# Reading a nanobody interface on a DUF6894 protein

A phenylalanine at the end of a strongly acidic stretch of loop is the landmark of this site, which also takes in neighbouring strands and helices. The target is a DUF6894 domain-containing protein from Hyphomicrobiales, possibly just one domain of it, and the binder is a nanobody.

Target: MPRYYFNIDDGRRLLRDEDGTEFATEEAMRADASRLLPEIARDEIRGEGTRELSLAVRDEAGRDVFAARLAFTAEGPAPSDPSG

Starting nanobody: QVQLVESGGGLVQAGGSLRLSCAASGSLSIILKMGWYRQAPGKQRELVAAINFAGSINYADSVKGRFTISRDNAKNTVYLQMNSLKPGDTAVYYCNLKIYRSFDYFDYWGQGTQVTVSS

Predicted complex (target, then binder):
């Protein structure tokens, strides 16, 4: 079965998938890929500010075959001037 | 803090079966992958079987059809059912847990459990 590598970039580091995962079809791979960033965001994005998560899926030949981005922005009420 | 508790190794005759268990506990957030690696003396550690966050499974070719990995999500426990064991399966089997937590990647390993298959 074809093997795919799910690499995550959270804006601070690139997390390489060294082992990969075999999928019978590209459709099955995309189903898993589409769920990864929302799962991470649900538990890890908190408070105010902007966060972006990126997923790049590569095949065994190193070709990009799927990508996803998730961006989150949250703001509270306008506070006192926080010039720092 | 993450802890891995492995069990189920031992000595078995060729053709026999064993079931390994690995329970993860502690500050778990997103479990990306859980699985088993093995290392025989003088050999490199190799993947045996892994299951990802969505339930998709990867096996080493040498164990396909003989080993079955499964996971109990409620207990964060992974099992490896090893059937039709061969002397070549003799190795230390390590539980592995890959998580993403607090904007960092963590890779945890158990202490290993010996599996010995006699002819």
């Amino acid at each position: 079965m074809p093997r795919y590598y799910f690499n995550i970039d959270d804006g601070r580091r690139l997390l390489r998938d060294e082992d990969g995962t075999e999928f019978a079809t590209e459709e099955a791979m995309r189903a898993d890929a589409s769920r990864l960033l929302p799962e991470i965001a649900r538990d890890e994005i908190r408070g105010e500010g902007t966060r972006e998560l990126s997923l790049a899926v590569r095949d065994e030949a190193g070709r990009d075959v799927f990508a996803a981005r998730l961006a989150f922005t949250a703001e509270g009420p306008a506070p006192s001037d926080p010039s720092g | 803090q993450v802890q891995l508790v492995e069990s189920g190794g031992g000595l078995v005759q060729a053709g026999g079966s064993l079931r390994l268990s690995c329970a993860a506990s502690g500050s778990l957030s997103i479990i990306l992958k859980m699985g088993w690696y093995r290392q025989a003396p003088g050999k490199q550690r190799e993947l045996v079987a892994a299951i990802n966050f969505a339930g998709s499974i990867n096996y080493a070719d040498s164990v396909k059809g003989r080993f079955t990995i499964s996971r109990d999500n409620a207990k964060n426990t992974v099992y490896l059912q090893m059937n039709s064991l061969k002397p070549g399966d003799t190795a230390v089997y390590y539980c592995n847990l890959k998580i993403y937590r607090s904007f960092d990647y963590f890779d945890y390993w158990g202490q290993g459990t010996q599996v010995t298959v006699s002819s």

Nothing here is measured at the bench: the structures are predicted, and each effect is judged from the modelled interface. Numbering runs sequentially along each chain and follows no antibody scheme. Every swap is in the nanobody and is compared with the reference, the best design so far.

## 1. Arg101→Pro

Arg101 in CDR3 only grazes target Glu44. With proline, predicted affinity is about the same, so the reference stays. Pro101 finds no lasting partner and a few contacts elsewhere fade, including two hydrogen bonds to Glu44. The arginine apparently contributes little.

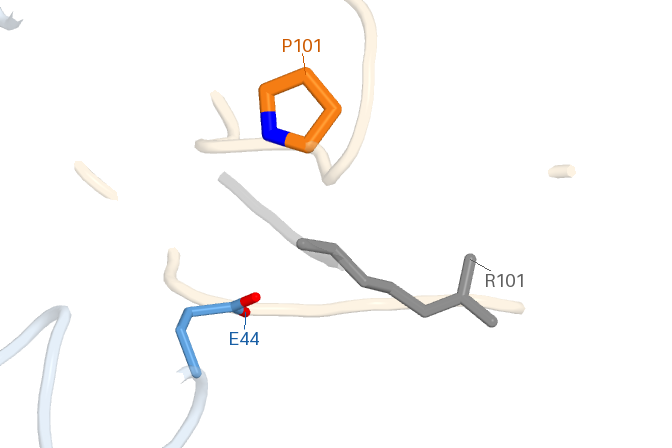
Arg101→Pro beside target Glu44, with the old side chain gray, the new one orange and target residues blue. These views use one predicted model apiece and draw its polar contacts as dashes; a bond that most other predictions lack is treated as absent in the text.

## 2. Phe53→Val/Tyr100→Phe/Asp104→Ala

Phe53 in CDR2 rests on target Arg35 and Leu36. In CDR3, Tyr100 hydrogen-bonds to target Asp10 and lies against Leu15, Ile40 and Glu44, while Asp104 pairs with target Arg13. The variant is a far poorer predicted binder, with no reliable pose. A ring, a hydroxyl and a charge disappear together, so blame cannot be divided.

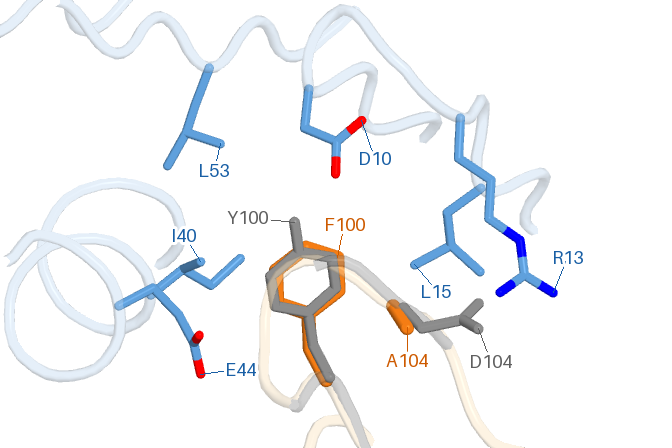
Tyr100→Phe and Asp104→Ala among target Asp10, Arg13, Leu15, Ile40 and Glu44.

## 3. Leu32→Pro/Phe53→Trp/Asn58→Met

Leu32 in CDR1 brushes target Leu36, which Phe53 also contacts. Asn58 in CDR2 hydrogen-bonds to the target's Gly20 backbone and touches Thr21. Computed binding goes down sharply, and the model cannot place the nanobody with confidence. Proline strain, tryptophan's bulk or the missing amide could each be responsible.

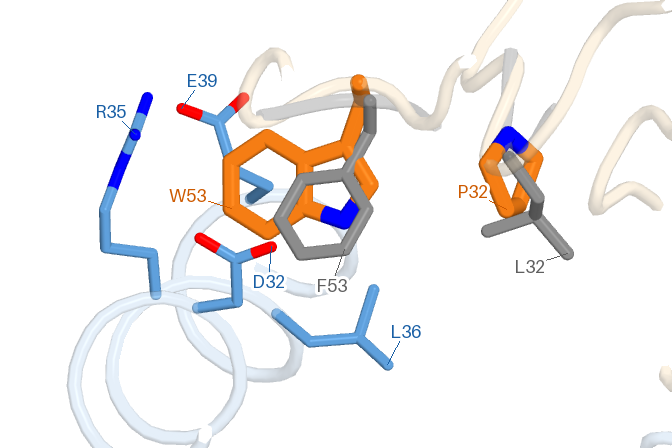
Phe53→Trp and Leu32→Pro, overlaid on the reference pose near target Asp32, Arg35, Leu36 and Glu39.

## 4. Ser29→Thr

Ser29 in CDR1 hydrogen-bonds to target Glu44. The variant scores level with the reference, which is retained. Thr29 leans on target Asp43 instead, suggesting that the original bond is dispensable.

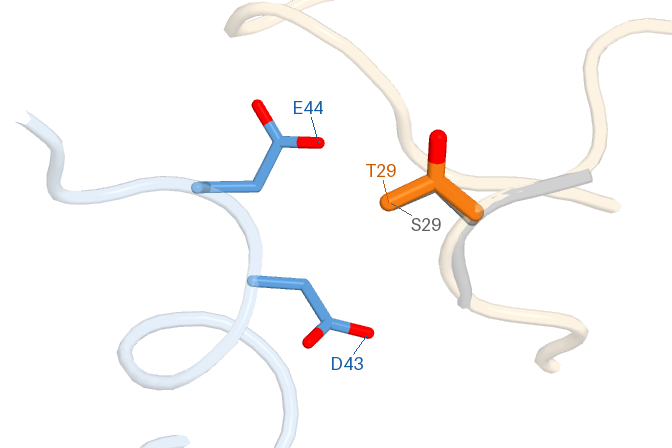
Ser29→Thr next to target Asp43 and Glu44.

## 5. Ile30→Tyr/Asn52→Met/Ala54→Glu

Ile30 in CDR1 contacts target Ile40 and Asp43. In CDR2, Asn52 hydrogen-bonds to target Asp32 and Ala54 sits against it. This combination is expected to be a much weaker binder and yields no trustworthy complex. Glutamate beside an aspartate could be repulsive, though the other swaps may matter too.

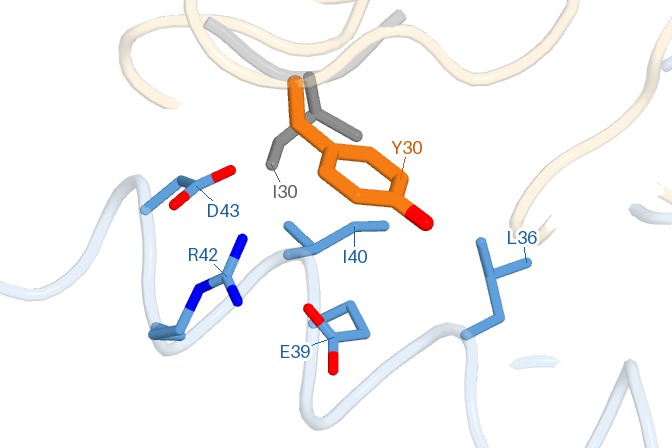
Ile30→Tyr with target Leu36, Glu39, Ile40, Arg42 and Asp43.

## 6. Ile57→Thr

Ile57 in CDR2 makes only glancing contact with target Glu22. Predicted affinity is higher, and this becomes the reference.

Thr57 forms a backbone-to-backbone hydrogen bond with Glu22, and binder Asn58 settles against target Gly20. Framework Asp61 no longer crowds Glu22 with a like charge, although Ala54 loses touch with target Asp32. Since the new bond uses the main chain, threonine probably helps by letting this segment sit differently.

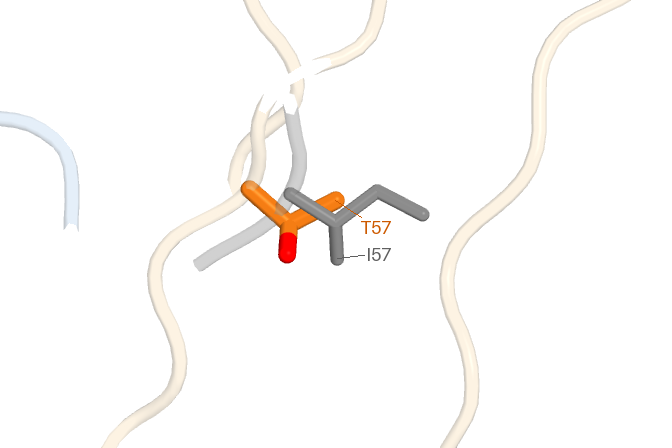
Ile57→Thr, with no target residue close enough to be drawn.

## 7. Ser29→Ala/Thr57→Gly/Tyr100→Ser

Ser29 bonds to target Glu44, Thr57 to the Glu22 backbone, and Tyr100 spans target Asp10, Leu15, Ile40 and Glu44. The trio scores far below the reference, without a dependable pose. Losing the large ring is a plausible cause, but glycine may also loosen CDR2.

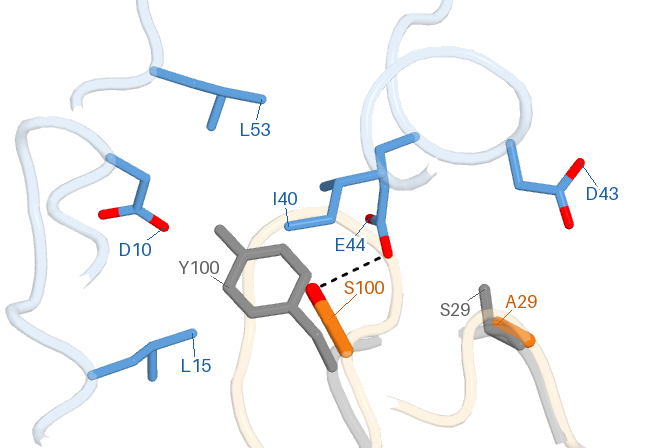
Tyr100→Ser and Ser29→Ala near target Asp10, Leu15, Ile40, Asp43 and Glu44.

## 8. Phe53→Ile/Thr57→Val/Ser102→Gly

Phe53 covers target Arg35 and Leu36, while Thr57 and CDR3's Ser102 make backbone bonds to target Glu22 and Glu44 respectively. Predicted affinity is much lower, and no convincing complex emerges. Backbone bonds can survive a side-chain swap in principle, so altered loop shape or packing may be involved.

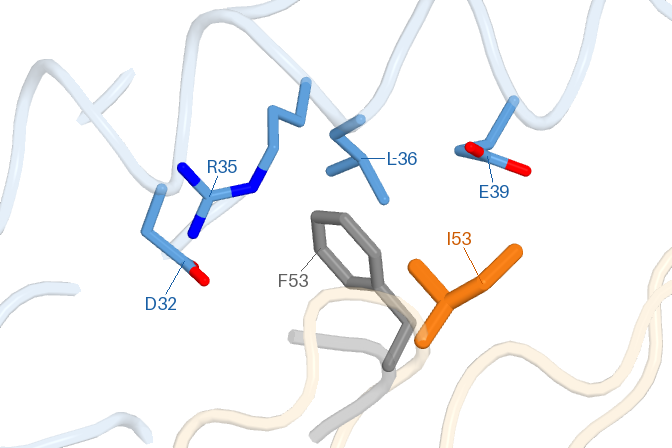
Phe53→Ile facing target Asp32, Arg35, Leu36 and Glu39.

## 9. Asn52→Leu/Phe53→Leu/Ser56→Asp

All three lie in CDR2. Asn52 and Ser56 hydrogen-bond to target Asp32, Ser56 also touches target Phe23, and Phe53 lies on Arg35 and Leu36. The result is a far better predicted binder and takes over as the reference.

The nanobody shifts. Leu52 now meets target Phe23, the landmark ring, and Asp56 rests on target Ala28. Binder Leu53 keeps the helix contacts and, like Ala54, bonds to target Asp32 through its backbone. Binder Lys33 loses target Asp17 and Gly20, and Tyr37 loses target Asp19.

Covering the ring with a hydrophobic side chain while the backbone satisfies Asp32 looks like a good trade, but no single swap can claim the gain. CDR3's contacts also differ in this pose.

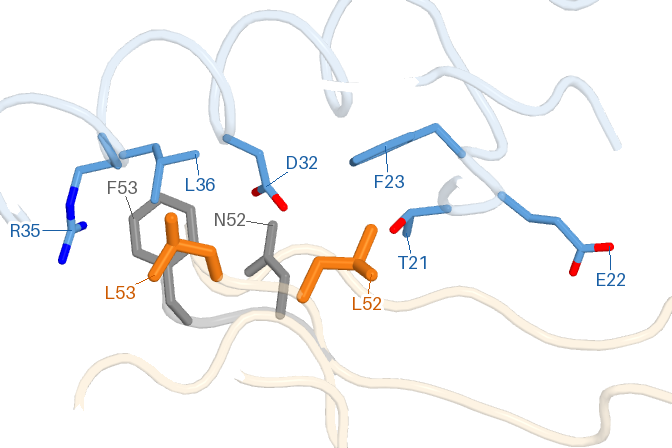
Phe53→Leu and Asn52→Leu, with the old binder overlaid on the new pose, by target Phe23, Asp32, Arg35 and Leu36.

## 10. Asp56→Tyr/Lys98→Asn/Tyr100→Ile

Asp56 touches target Ala28. Lys98 in CDR3 now forms a salt bridge with target Asp17 and hydrogen-bonds to Thr21 and the Gly20 backbone. Tyr100 contacts target Ile8, Leu15, Ile40 and Glu44. Computed binding goes down.

Tyr56 reaches target Glu27 and Ala31 as well as Ala28, but Asn98 holds nothing steadily and Ile100 retains only Leu15. The CDR3 losses seem to outweigh the additions.

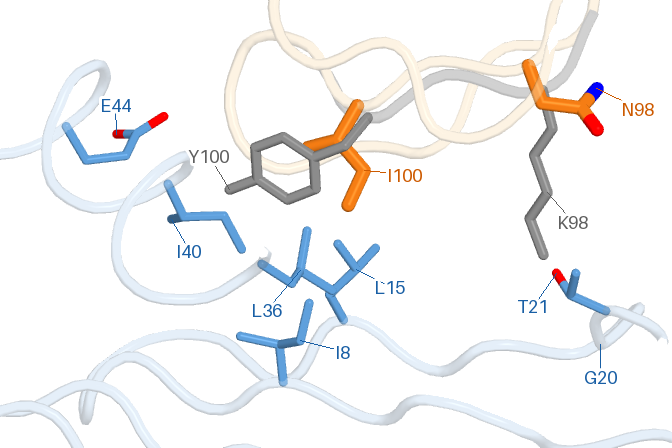
Tyr100→Ile and Lys98→Asn with target Ile8, Leu15, Gly20, Thr21, Ile40 and Glu44.

## 11. Lys98→Gln

Here Lys98 changes alone, with its links to target Asp17, Gly20 and Thr21. The variant is a poorer predicted binder. Gln98 merely skims Thr21, suggesting that this acidic loop prefers a long, positively charged side chain to a neutral amide.

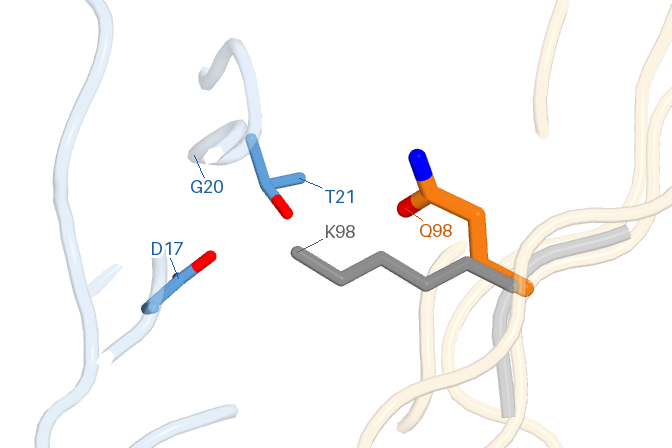
Lys98→Gln beside target Asp17, Gly20 and Thr21.

## 12. Ser29→Ala/Asp56→Glu/Lys98→Asn

Ser29 now hydrogen-bonds to target Asp43, Asp56 lies on target Ala28, and Lys98 holds the loop around target Asp17. Predicted affinity is far lower, and the pose becomes uncertain. Removing the lysine likely contributes, though the drop exceeds that in step 11 and the other swaps may add to it.

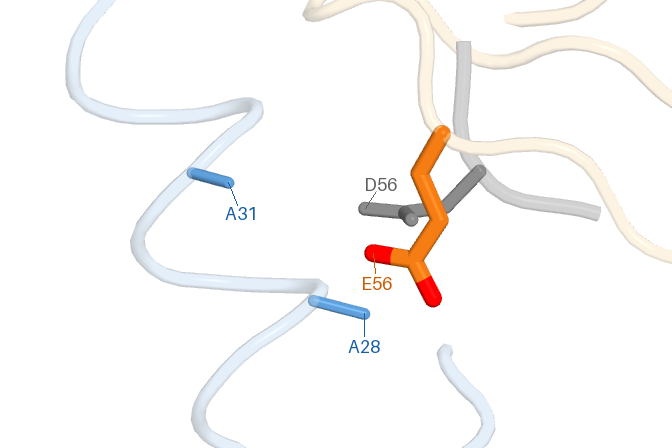
Asp56→Glu near target Ala28 and Ala31.

## 13. Phe103→Asn

Phe103 in CDR3 nestles among target Ile8, Asp10, Arg13, Leu14 and Leu15. This one swap sends computed binding steeply down and leaves no credible pose. A small polar amide presumably cannot replace a ring covering so much nonpolar surface.

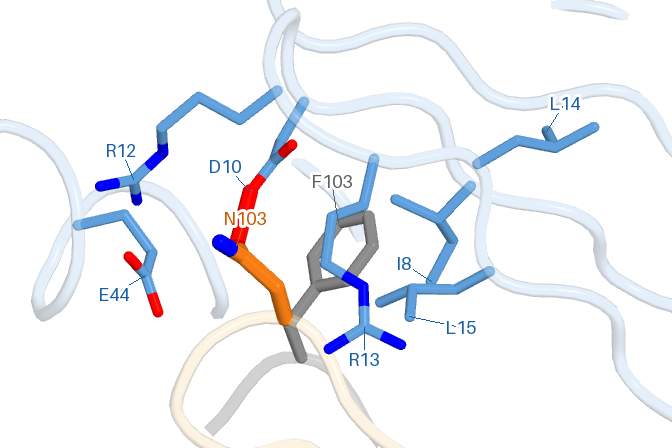
Phe103→Asn amid target Ile8, Asp10, Arg13, Leu14 and Leu15.

## 14. Tyr105→Asn

Tyr105 in CDR3 lies along target Leu15, Arg16 and Asp17 and hydrogen-bonds to the Phe6 backbone. The asparagine version is expected to be a much weaker binder, and its placement is unreliable. It probably lacks both the reach for that bond and the flat surface for packing.

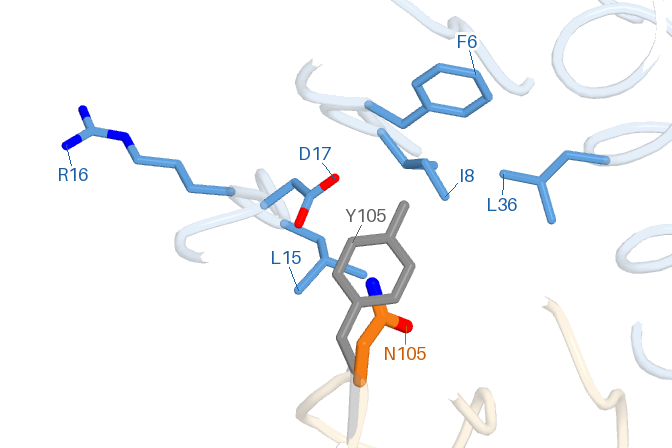
Tyr105→Asn, overlaid on the reference pose with target Phe6, Leu15, Arg16 and Asp17.

## 15. Lys98→Ser/Phe103→Trp/Tyr105→Arg

Lys98 pairs with target Asp17, Phe103 covers the patch around target Ile8 and Leu15, and Tyr105 reaches the target's Phe6 backbone. The variant scores far below the reference.

Trp103 keeps the ring's contacts and adds more. Ser98 has no stable partner, and Arg105 takes over the lysine's links, leaving the tyrosine's site. Binder Tyr100 also loses target Ile8 and Glu44. Restoring the salt bridge from another position apparently does not compensate, and tryptophan's own effect remains unknown.

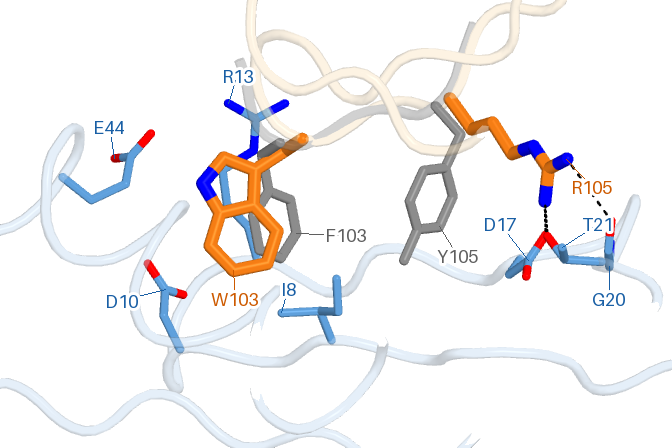
Phe103→Trp and Tyr105→Arg with target Ile8, Asp10, Arg13, Asp17, Gly20 and Thr21.

## 16. Ile30→Leu/Lys33→Asn/Tyr105→Ile

In CDR1, Ile30 contacts target Glu39 and Ile40, and Lys33 hardly reaches target Thr21. Tyr105 lies on target Leu15 to Asp17 and bonds to Phe6. Together these make a much poorer predicted binder.

Asn33 gains a hydrogen bond to Thr21, but Leu30 lets go of Ile40, and Ile105 loses Arg16 and the Phe6 bond. This fits a need for tyrosine at 105, without isolating it.

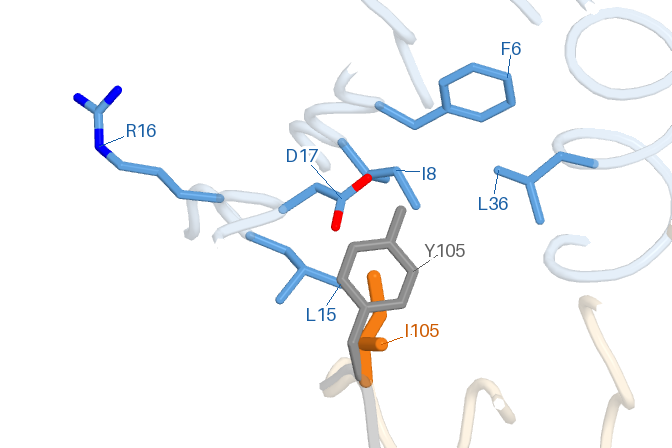
Tyr105→Ile beside target Phe6, Leu15, Arg16 and Asp17.

## 17. Leu52→Gly

Leu52 sits against target Phe23. With glycine, predicted affinity is far lower and the model settles on no clear pose. Uncovering the ring, loosening CDR2 or both could explain it.

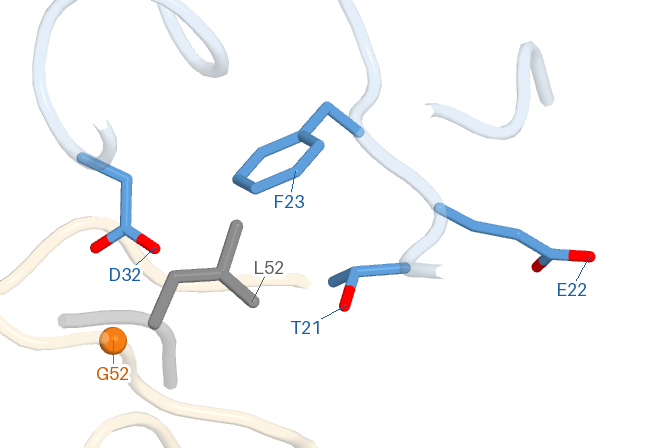
Leu52→Gly near target Thr21, Glu22, Phe23 and Asp32.

## 18. Asp107→Asn

Asp107 in CDR3 lies close to another negative charge, target Asp19. Computed binding goes up, and the swap is kept. Asn107 hydrogen-bonds to Asp19, and binder Lys33 gains a salt bridge with target Glu22. A neutral amide of similar shape likely turns repulsion into attraction.

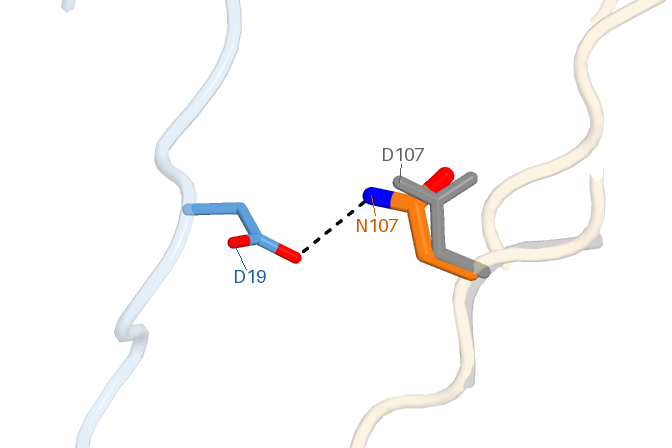
Asp107→Asn facing target Asp19.

## What this target wants

The best design comes from step 18 and carries Asn52→Leu/Phe53→Leu/Ser56→Asp/Ile57→Thr/Asp107→Asn. It is a far better predicted binder than the start, with a confidently modelled interface.

Final nanobody: QVQLVESGGGLVQAGGSLRLSCAASGSLSIILKMGWYRQAPGKQRELVAAILLAGDTNYADSVKGRFTISRDNAKNTVYLQMNSLKPGDTAVYYCNLKIYRSFDYFNYWGQGTQVTVSS

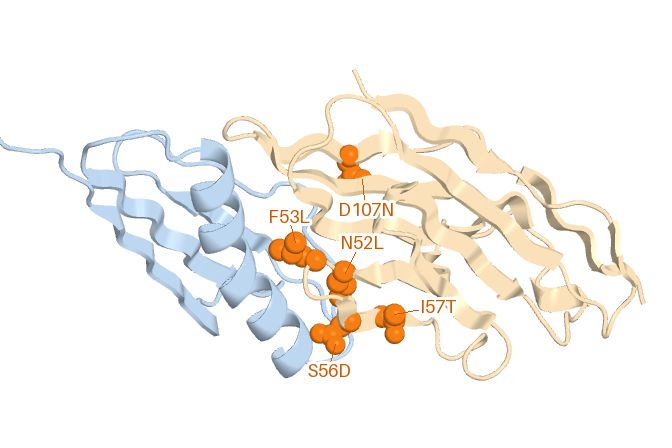
The final complex, with the target pale blue, the binder pale orange and side chains that differ from the start as orange spheres.

In CDR3, the predictions favor an aromatic ring at 103 over target Ile8 and Leu15, and tyrosine at 105 to reach the target's Phe6 backbone. Tyr100 looks worth keeping too, although it is never swapped alone. The acidic loop suits positive or neutral hydrogen-bonding partners: Lys98 for target Asp17, Asn107 for Asp19 and, less directly supported, Lys33 for Glu22.

In CDR2, they favor leucine at 52 against target Phe23, and threonine over isoleucine at 57. Leu53 fits the target helix, with its backbone and Ala54's bonding to Asp32. Leu53 and Asp56 are supported only as part of a group, and Asp56 ends up near the like charge of target Asp32.

The models argue against small polar residues at 103 or 105, glycine at 52, a neutral residue at 98 and an acid facing target Asp19. Extra contacts elsewhere do not rescue predicted binding in the variants that give up the CDR3 anchors.